# Swap by swap: a nanobody against an Acetobacteraceae cupin

The target is a cupin from Acetobacteraceae, or possibly one domain of it: MTSKTTATHHTVIDRAELRVTEWRLEPAAATGHHRHDFDYLVVPLTTGVLRAVAANGTTETPLTPGKPYFRKAGVEHDVINAGAAPLAFLEIELKDRPG

The starting nanobody, numbered sequentially along its chain, is: EVQLVESGGGLVQAGGFLRLSCELRGSPLSDIFNAWFRQAPGKEREFVAGMDWDGYPSEFVKGRFTISRDNAKSTVYLQMSSLKPEDTAIYFCARIFLLRDGGRRRAAVYWGRGTQVTVSS

Backbone model:
């Protein structure tokens, strides 16, 4: 069955230097295709699996609370909850921090 | 080793207030993001309030919950007011650091064990 829901999100903090967004995905829900303009951190709130679908392939990333990961600006993909349970994470975008 | 110790939870009547504390042990207070989350039985963990490195708080819950910090005590607080039964949950504090490892950036996230808040009607 096709996904009936798009991922939901709300912005927690949005300033010139930092944006924090909470994402929630029911099973099979998707963010929609997007490109990241900033380096960002993903901070898992739940255990699960994200599937990233990009022009150059598909990858799966496990989410585990306490095991955040970092991604560089320029990533372009659609991200889907590939697991059977609801999934949530924080996305922390670093707008002005030099690397 | 870094440890987060939460306290301040308990049983309170609707309309009441509580202050939750999250003490950081073993490291100075210099994280990129401090946050409180909650998890009710049968539900996923959800964001409640956060504060960036400049001390700007989140705008969740329309001013009922205020996050703050005391650097001298290495402690982050959640002041909860106008409590409702739907606020009943285990509340977790999280502290997030950005680390550099040979020019690469990494995140470190520490979670507390949680403190129970129960709001009776």
């Amino acid at each position: 069955m096709t996904s009936k829901t798009t991922a939901t999100h709300h912005t927690v903090i949005d300033r010139a230097e930092l944006r924090v967004t909470e994402w929630r995905l029911e099973p099979a829900a998707a963010t929609g295709h997007h490109r990241h303009d900033f380096d960002y951190l993903v901070v898992p709130l739940t255990t699960g699996v994200l599937r990233a679908v990009a022009a150059n392939g598909t990858t799966e990333t496990p989410l585990t609370p306490g095991k955040p990961y970092f991604r560089k600006a320029g990533v372009e993909h659609d991200v889907i909850n590939a697991g059977a349970a609801p999934l949530a994470f924080l996305e922390i975008e670093l707008k002005d921090r030099p690397g | 080793e870094v440890q987060l110790v939460e306290s301040g939870g308990g049983l309170v009547q609707a309309g009441g207030f509580l202050r939750l504390s999250c003490e950081l042990r073993g490291s100075p207070l210099s994280d990129i993001f401090n946050a409180w989350f909650r998890q009710a039985p049968g539900k996923e963990r959800e964001f409640v309030a956060g504060m960036d490195w400049d001390g700007y708080p989140s705008e969740f819950v329309k001013g009922r919950f205020t996050i703050s910090r005391d650097n001298a005590k290495s402690t982050v607080y959640l002041q909860m007011s106008s409590l409702k039964p739907e606020d009943t949950a285990i509340y977790f504090c999280a502290r997030i650091f950005l680390l550099r490892d040979g020019g690469r950036r990494r995140a470190a996230v520490y979670w507390g064990r949680g403190t129970q808040v129960t709001v009776s009607s």

Every structure and binding effect described here is a computed prediction, not a measurement.

## Round 1: Y56E + R100K

Swapping Y56 in the binder's CDR2 loop for glutamate and R100 in CDR3 for lysine is predicted to weaken binding. The first swap trades an aromatic ring for a negative charge, while the second keeps a positive charge on a slimmer group. Neither the starting design nor the variant can be placed reliably on the target, so contacts offer no explanation. The starting design remains the parent sequence, the best so far and the base for the next swaps.

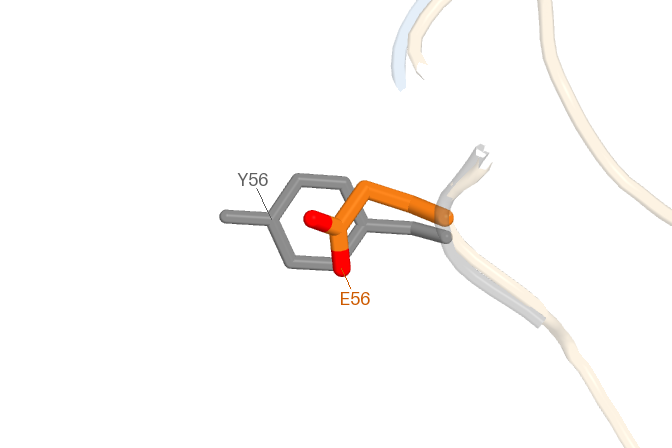
Y56E, with the old binder laid onto the new pose and no target residue near enough to draw; close-ups show the old side chain in gray, the new one in orange and target residues in blue. Dashes in these pictures mark polar contacts in a single prediction; the text follows the consensus of the predictions, so the two can differ.

## Round 2: S58L + A107P

With S58L in CDR2 and A107P in CDR3, predicted affinity falls. Leucine puts a greasy branch where a small hydroxyl was, and proline restricts the backbone and removes its hydrogen bond donor. Either could be costly, but the binding geometry is uncertain before and after. Both swaps are dropped.

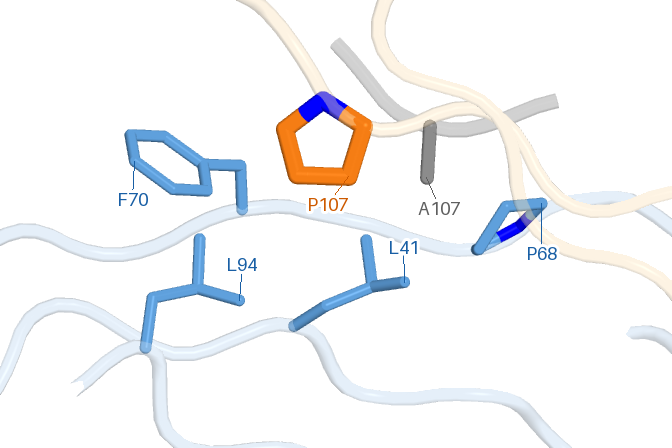
A107P beside target residues L41, P68, F70 and L94.

## Round 3: G50F + R100T

Pairing G50F in CDR2 with R100T in CDR3 is computed to be unfavorable. Phenylalanine needs room that glycine does not, and threonine removes a long, positively charged arm. Without a dependable model of the complex, there is no telling which matters. The parent sequence stays.

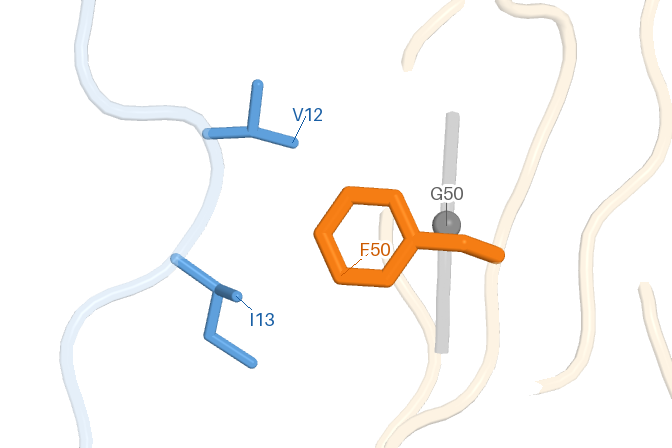
G50F with target residues V12 and I13.

## Round 4: Y56E

On its own, the CDR2 swap Y56E reduces predicted binding and is discarded. Glutamate is therefore a liability here even without the R100K that accompanied it in round 1. The cause could be the missing ring or the added charge, as the binder's placement is too uncertain to say.

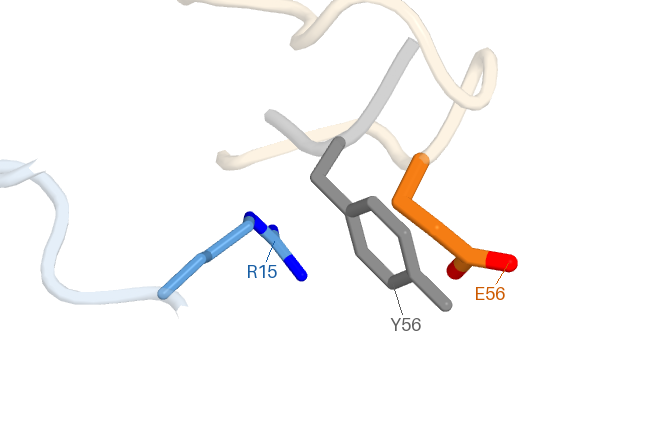
Y56E near target residue R15.

## Round 5: Y56D

Aspartate at the same CDR2 position is predicted to be harmful, so tyrosine stays. There are no trustworthy contacts to compare. Still, acids of different lengths both fare worse than tyrosine, which suggests that the problem is more than a matter of reach.

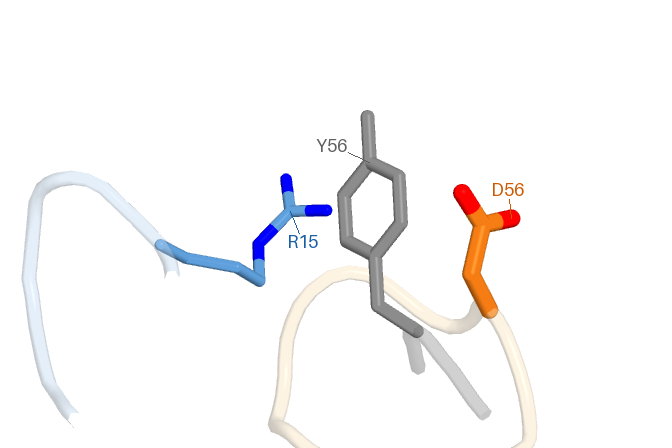
Y56D near target residue R15.

## Round 6: G50D + D52P

Predicted affinity falls when CDR2 takes both G50D and D52P. In effect, a negative charge moves two places along the chain, while a flexible glycine is lost and a rigid proline appears. That could reshape the loop, though neither version settles convincingly on the target. The pair is set aside.

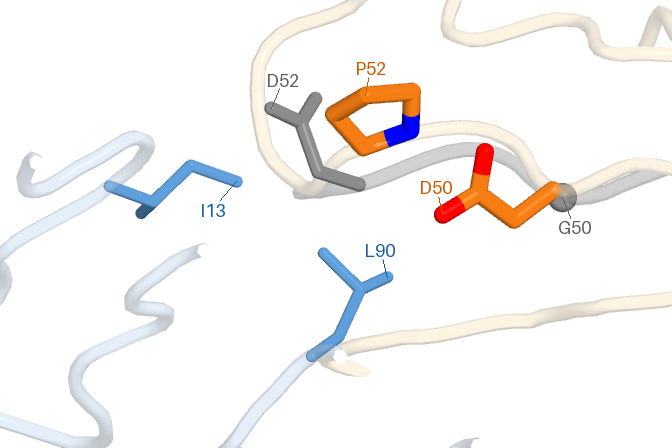
G50D and D52P with target residues I13 and L90, the old binder laid onto the new pose.

## Round 7: W53R + R100K

Together, W53R in CDR2 and R100K in CDR3 are predicted to strengthen binding greatly. Where the parent sequence had no well-defined binding mode, this variant has one. The binder's R53 lies against the target's E17 and forms a salt bridge with it, while K100 makes no lasting contact.

An acidic loop residue is a natural partner for arginine, and tryptophan cannot offer the same charge pairing. That makes W53R a tempting explanation, but it is not tested alone, so the gain belongs to the pair. Both swaps enter the parent sequence.

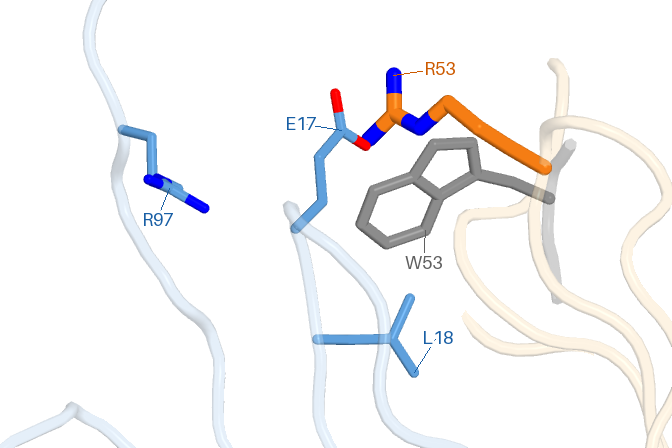
W53R with target residues E17, L18 and R97.

## Round 8: Y56Q + I96D

Combining Y56Q in CDR2 with I96D in CDR3 sharply reduces predicted binding. In the parent sequence, Y56 rests on the target's I13 and R15, and I96 on the target's L41. After the swaps, the binder no longer has a clear position.

Aspartate is expensive to strip of water and bury against a leucine, and glutamine lacks tyrosine's broad, flat face. Either might undo the interface, and neither is kept.

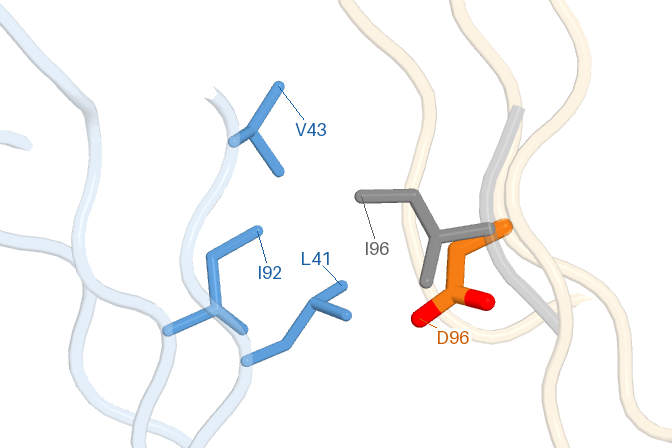
I96D with target residues L41, V43 and I92, the variant laid onto the earlier design's pose.

## Round 9: Y56L

Predicted affinity falls steeply with Y56L in CDR2. Tyrosine touched both I13 and R15 of the target, whereas leucine reaches only R15. CDR3 is affected too: the binder's L98 loses target L94, and its V109 loses target L41.

Hydrophobicity alone is evidently not enough. Taken with the acidic swaps, this suggests a preference for tyrosine's size and shape, since an aromatic ring can lie flat along an arginine. Y56 is retained.

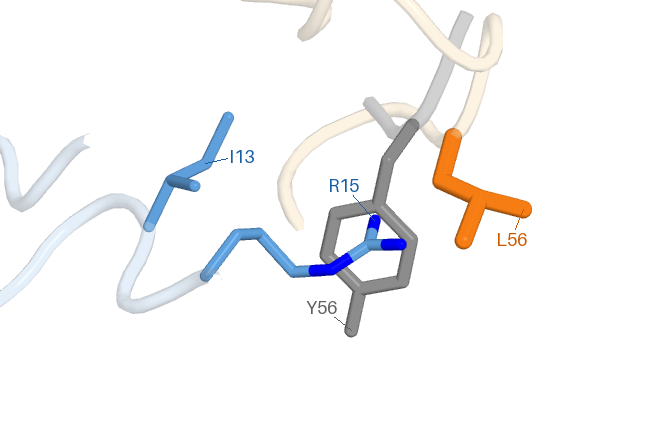
Y56L beside target residues I13 and R15.

## Round 10: F33D + S58M

F33D in CDR1 plus S58M in CDR2 is computed to be strongly unfavorable. F33 sat on a hydrophobic patch formed by the target's L18, V20 and I92. D33 instead meets target I13 and R15, making a salt bridge with the latter. S58 lay against target V12, but the longer M58 only grazes T11 and V12.

The whole binder shifts. Its F47 gains a backbone hydrogen bond to target E22, but F37 and F47 come off target L45 and L90. The binder's D52 also loses its salt bridge to target R15, and R53 moves close to that positive charge. The new salt bridge seems poor compensation, and the pair is rejected.

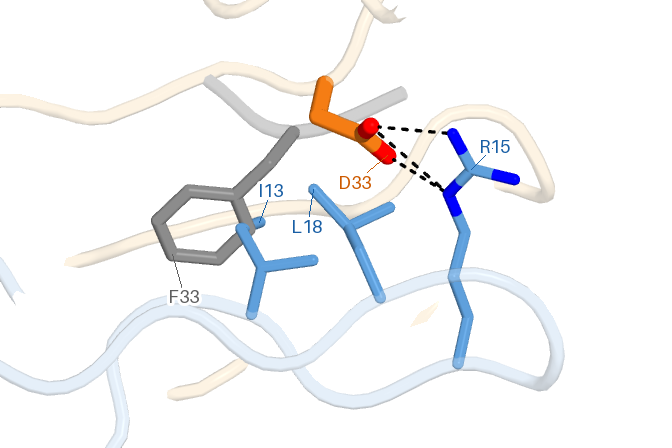
F33D with target residues I13, R15 and L18, the old binder laid onto the new pose.

## Round 11: A108Y

Predicted binding is essentially unchanged by A108Y in CDR3. Neither alanine nor the much larger tyrosine touches the target consistently, which probably explains why the extra bulk matters so little. The parent sequence keeps A108.

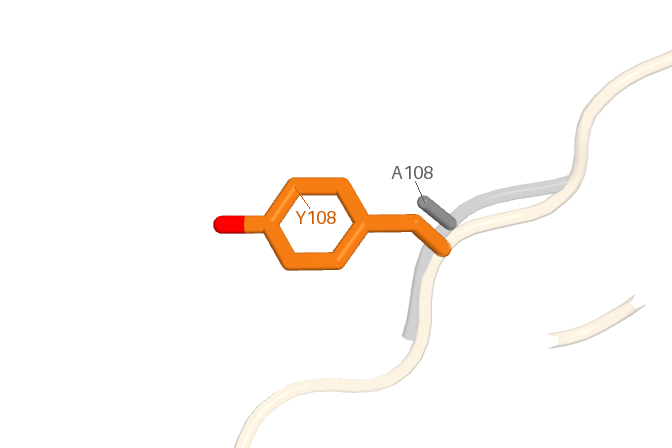
A108Y, with no target residue near enough to draw.

## Round 12: S58T + V109R

The swaps S58T in CDR2 and V109R in CDR3 are predicted to be very harmful. Beforehand, S58 contacts target V12, and V109 nestles against target L41 and P68. Afterward, the complex has no reliable arrangement.

A long, charged arginine looks ill suited to that nonpolar spot, although threonine's extra methyl group could also crowd the CDR2 contact. The two effects cannot be separated, and both swaps are dropped.

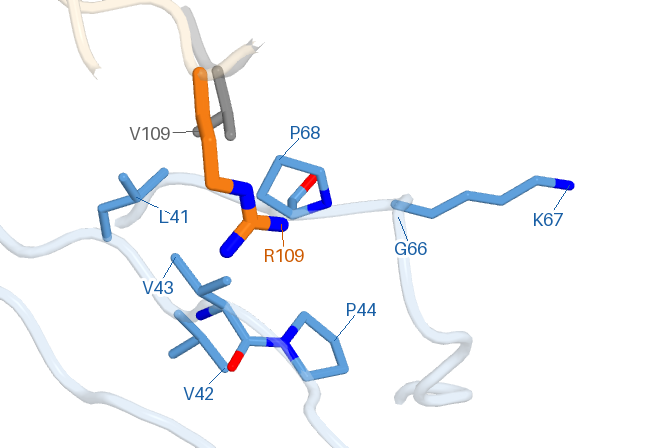
V109R with target residues L41, V42, V43, P44, G66, K67 and P68, the variant laid onto the earlier design's pose.

## Round 13: I96A

Trimming CDR3's I96 to alanine is predicted to weaken binding substantially. Isoleucine pressed against the target's L41, which alanine hardly reaches. The binder's Y56 and L98 also lose their contacts with target I13 and L94.

Other contacts appear, with binder I32 on target L94, S58 on target I13, and R53 in a salt bridge with target D96, but they do not make up the difference. This lone swap suggests that the binder needs hydrophobic bulk at position 96. Isoleucine stays.

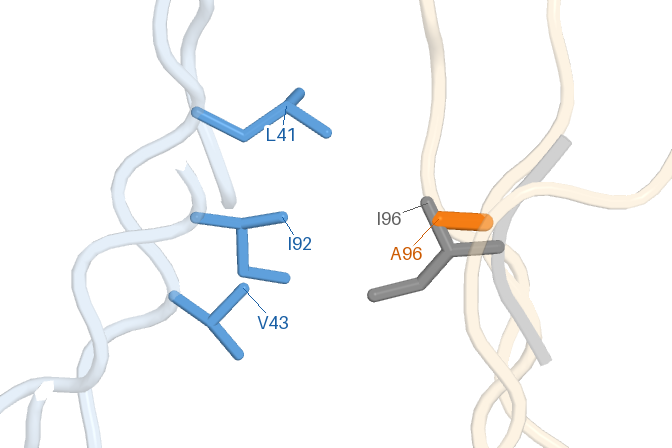
I96A with target residues L41, V43 and I92.

## Round 14: Y56E + V109A

With Y56E in CDR2 and V109A in CDR3, predicted affinity falls a long way. Y56 had covered target I13 and R15, and V109 target L41 and P68, but the variant cannot be positioned with any certainty. Both swaps remove nonpolar surface. Y56E was already unfavorable in the starting design, so this says little about V109A itself. Neither is carried forward.

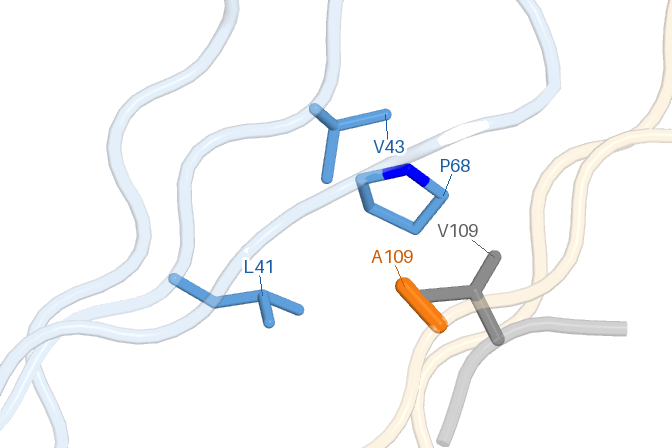
V109A with target residues L41, V43 and P68.

## Round 15: D31F

D31F in CDR1 improves predicted binding. Neither the aspartate nor the phenylalanine holds a stable contact with the target, so local contacts do not explain the gain.

The binder does move, however. Its I32 now meets target L41, its E44 meets target P86, and its R45 makes a backbone hydrogen bond to target R24. In exchange, binder residues F33, F47 and Y56 let go of target L18, L90 and I13, respectively. The benefit may be indirect, perhaps through the shape of CDR1 or the removal of a charge. F31 joins the parent sequence.

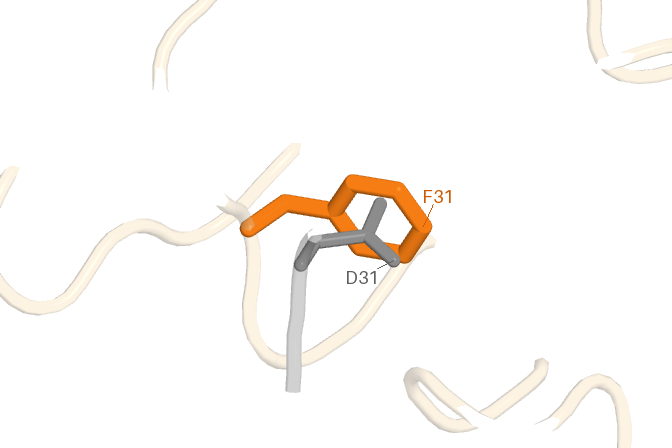
D31F, with no target residue close enough to show.

## Round 16: R105D + V109A

The CDR3 pair R105D + V109A is computed to be unfavorable. R105 formed a salt bridge with target D39 while sitting near the positive target K72. D105 reverses the arrangement, pairing with target R97 while sitting near the negative D39. Both lean on target F70.

Meanwhile, V109 spanned target V43, G66 and P68, and alanine retains only P68. Farther away, the binder's D54 gains a salt bridge to target R15, but its F47 and W111 lose hydrogen bonds to target E22 and P65. Thinner packing at position 109 is a plausible cause, though not an isolated one. The parent sequence stands.

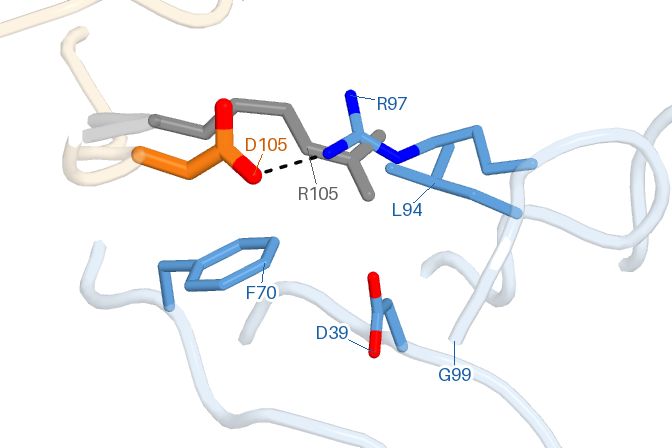
R105D with target residues D39, F70, L94, R97 and G99.

## Round 17: F33L + R105D

When F33L in CDR1 accompanies R105D in CDR3, predicted affinity rises. F33 touched target I13, V20 and I92, and the smaller leucine keeps just V20. D105 again exchanges a salt bridge with target D39 for one with target R97, staying against F70 and close to D39. The binder's F47 regains target L90, while its K100 comes near the like charge of R97.

Leucine may let the surfaces settle together more comfortably, but the contacts give no clear account, and neither swap is tested alone. Since D105 makes the same contacts as in round 16, the different outcomes probably reflect its partner swaps. Both F33L and R105D pass into the parent sequence.

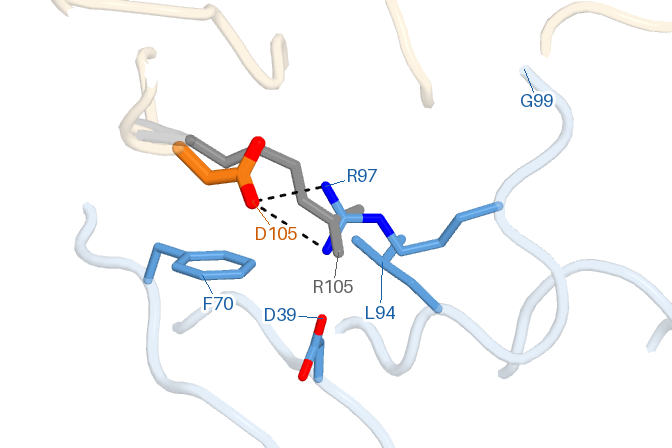
R105D among target residues D39, F70, L94, R97 and G99.

## Round 18: L33S

Predicted binding is greatly reduced by L33S in CDR1. Leucine rested on the target's V20, and with serine the binder loses its defined placement altogether. A small, polar side chain presumably cannot cover this hydrophobic spot, a reading that also fits the aspartate in round 10. L33 is kept.

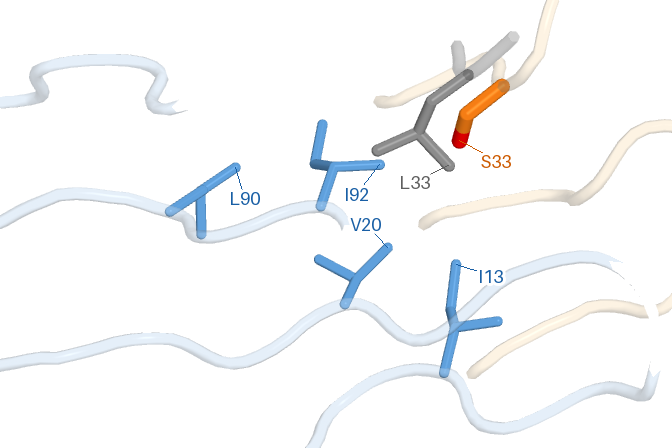
L33S with target residues I13, V20, L90 and I92.

## The final design: D31F + F33L + W53R + R100K + R105D

The best design overall comes from round 17: EVQLVESGGGLVQAGGFLRLSCELRGSPLSFILNAWFRQAPGKEREFVAGMDRDGYPSEFVKGRFTISRDNAKSTVYLQMSSLKPEDTAIYFCARIFLLKDGGRDRAAVYWGRGTQVTVSS

Its predicted binding is far stronger than that of the starting nanobody, and its interface is modelled with confidence.

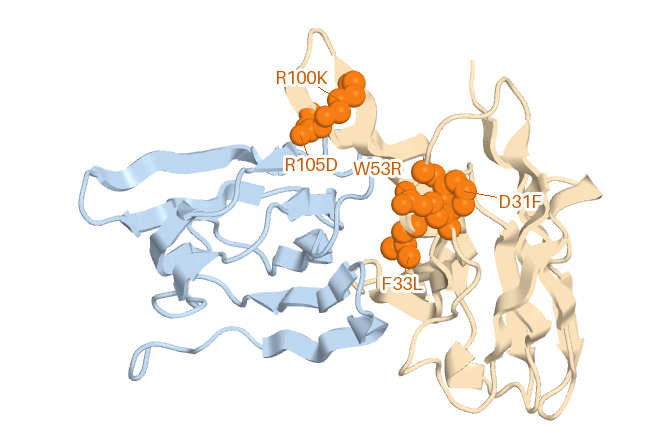
The whole final complex, with the target in pale blue, the binder in pale orange and the side chains that differ from the start as orange spheres.

## What this target wants from a binder

The predictions favor hydrophobic side chains of the right size against the target's nonpolar strands. In the final model, the binder's L33 sits on target V20, I96 on target V43 and I92, and I32 on target L41 and L94. Single swaps give the clearest guidance: keep hydrophobic bulk at binder positions 33 and 96, and keep tyrosine at 56, against target R15. Valine looks like the safer choice at 109, beside target G66 and P68, though it is only ever changed in pairs.

The binder's framework also carries much of the modelled interface. F37, F47 and W111 supply aromatic packing across target V12, L45 and L90, and E44 forms a salt bridge with target R24. F60 and its CDR2 neighbor E59 make backbone hydrogen bonds to target V12. These positions go untested, so their value is inferred from contacts alone.

Charge preferences are less certain. The binder's R53, K100 and D105 all arrive in favorable pairs, but R53's early salt bridge is absent from the final model, and D105 sits near both an attracting and a repelling charge. F31 is predicted to help without steadily touching the target at all.

The predictions argue against acids or leucine at binder position 56, small polar residues at 33, and shrinking 96. More tentatively, they also disfavor a charge at 96 or 109, an alanine at 109, and trading hydrophobic packing for a new salt bridge.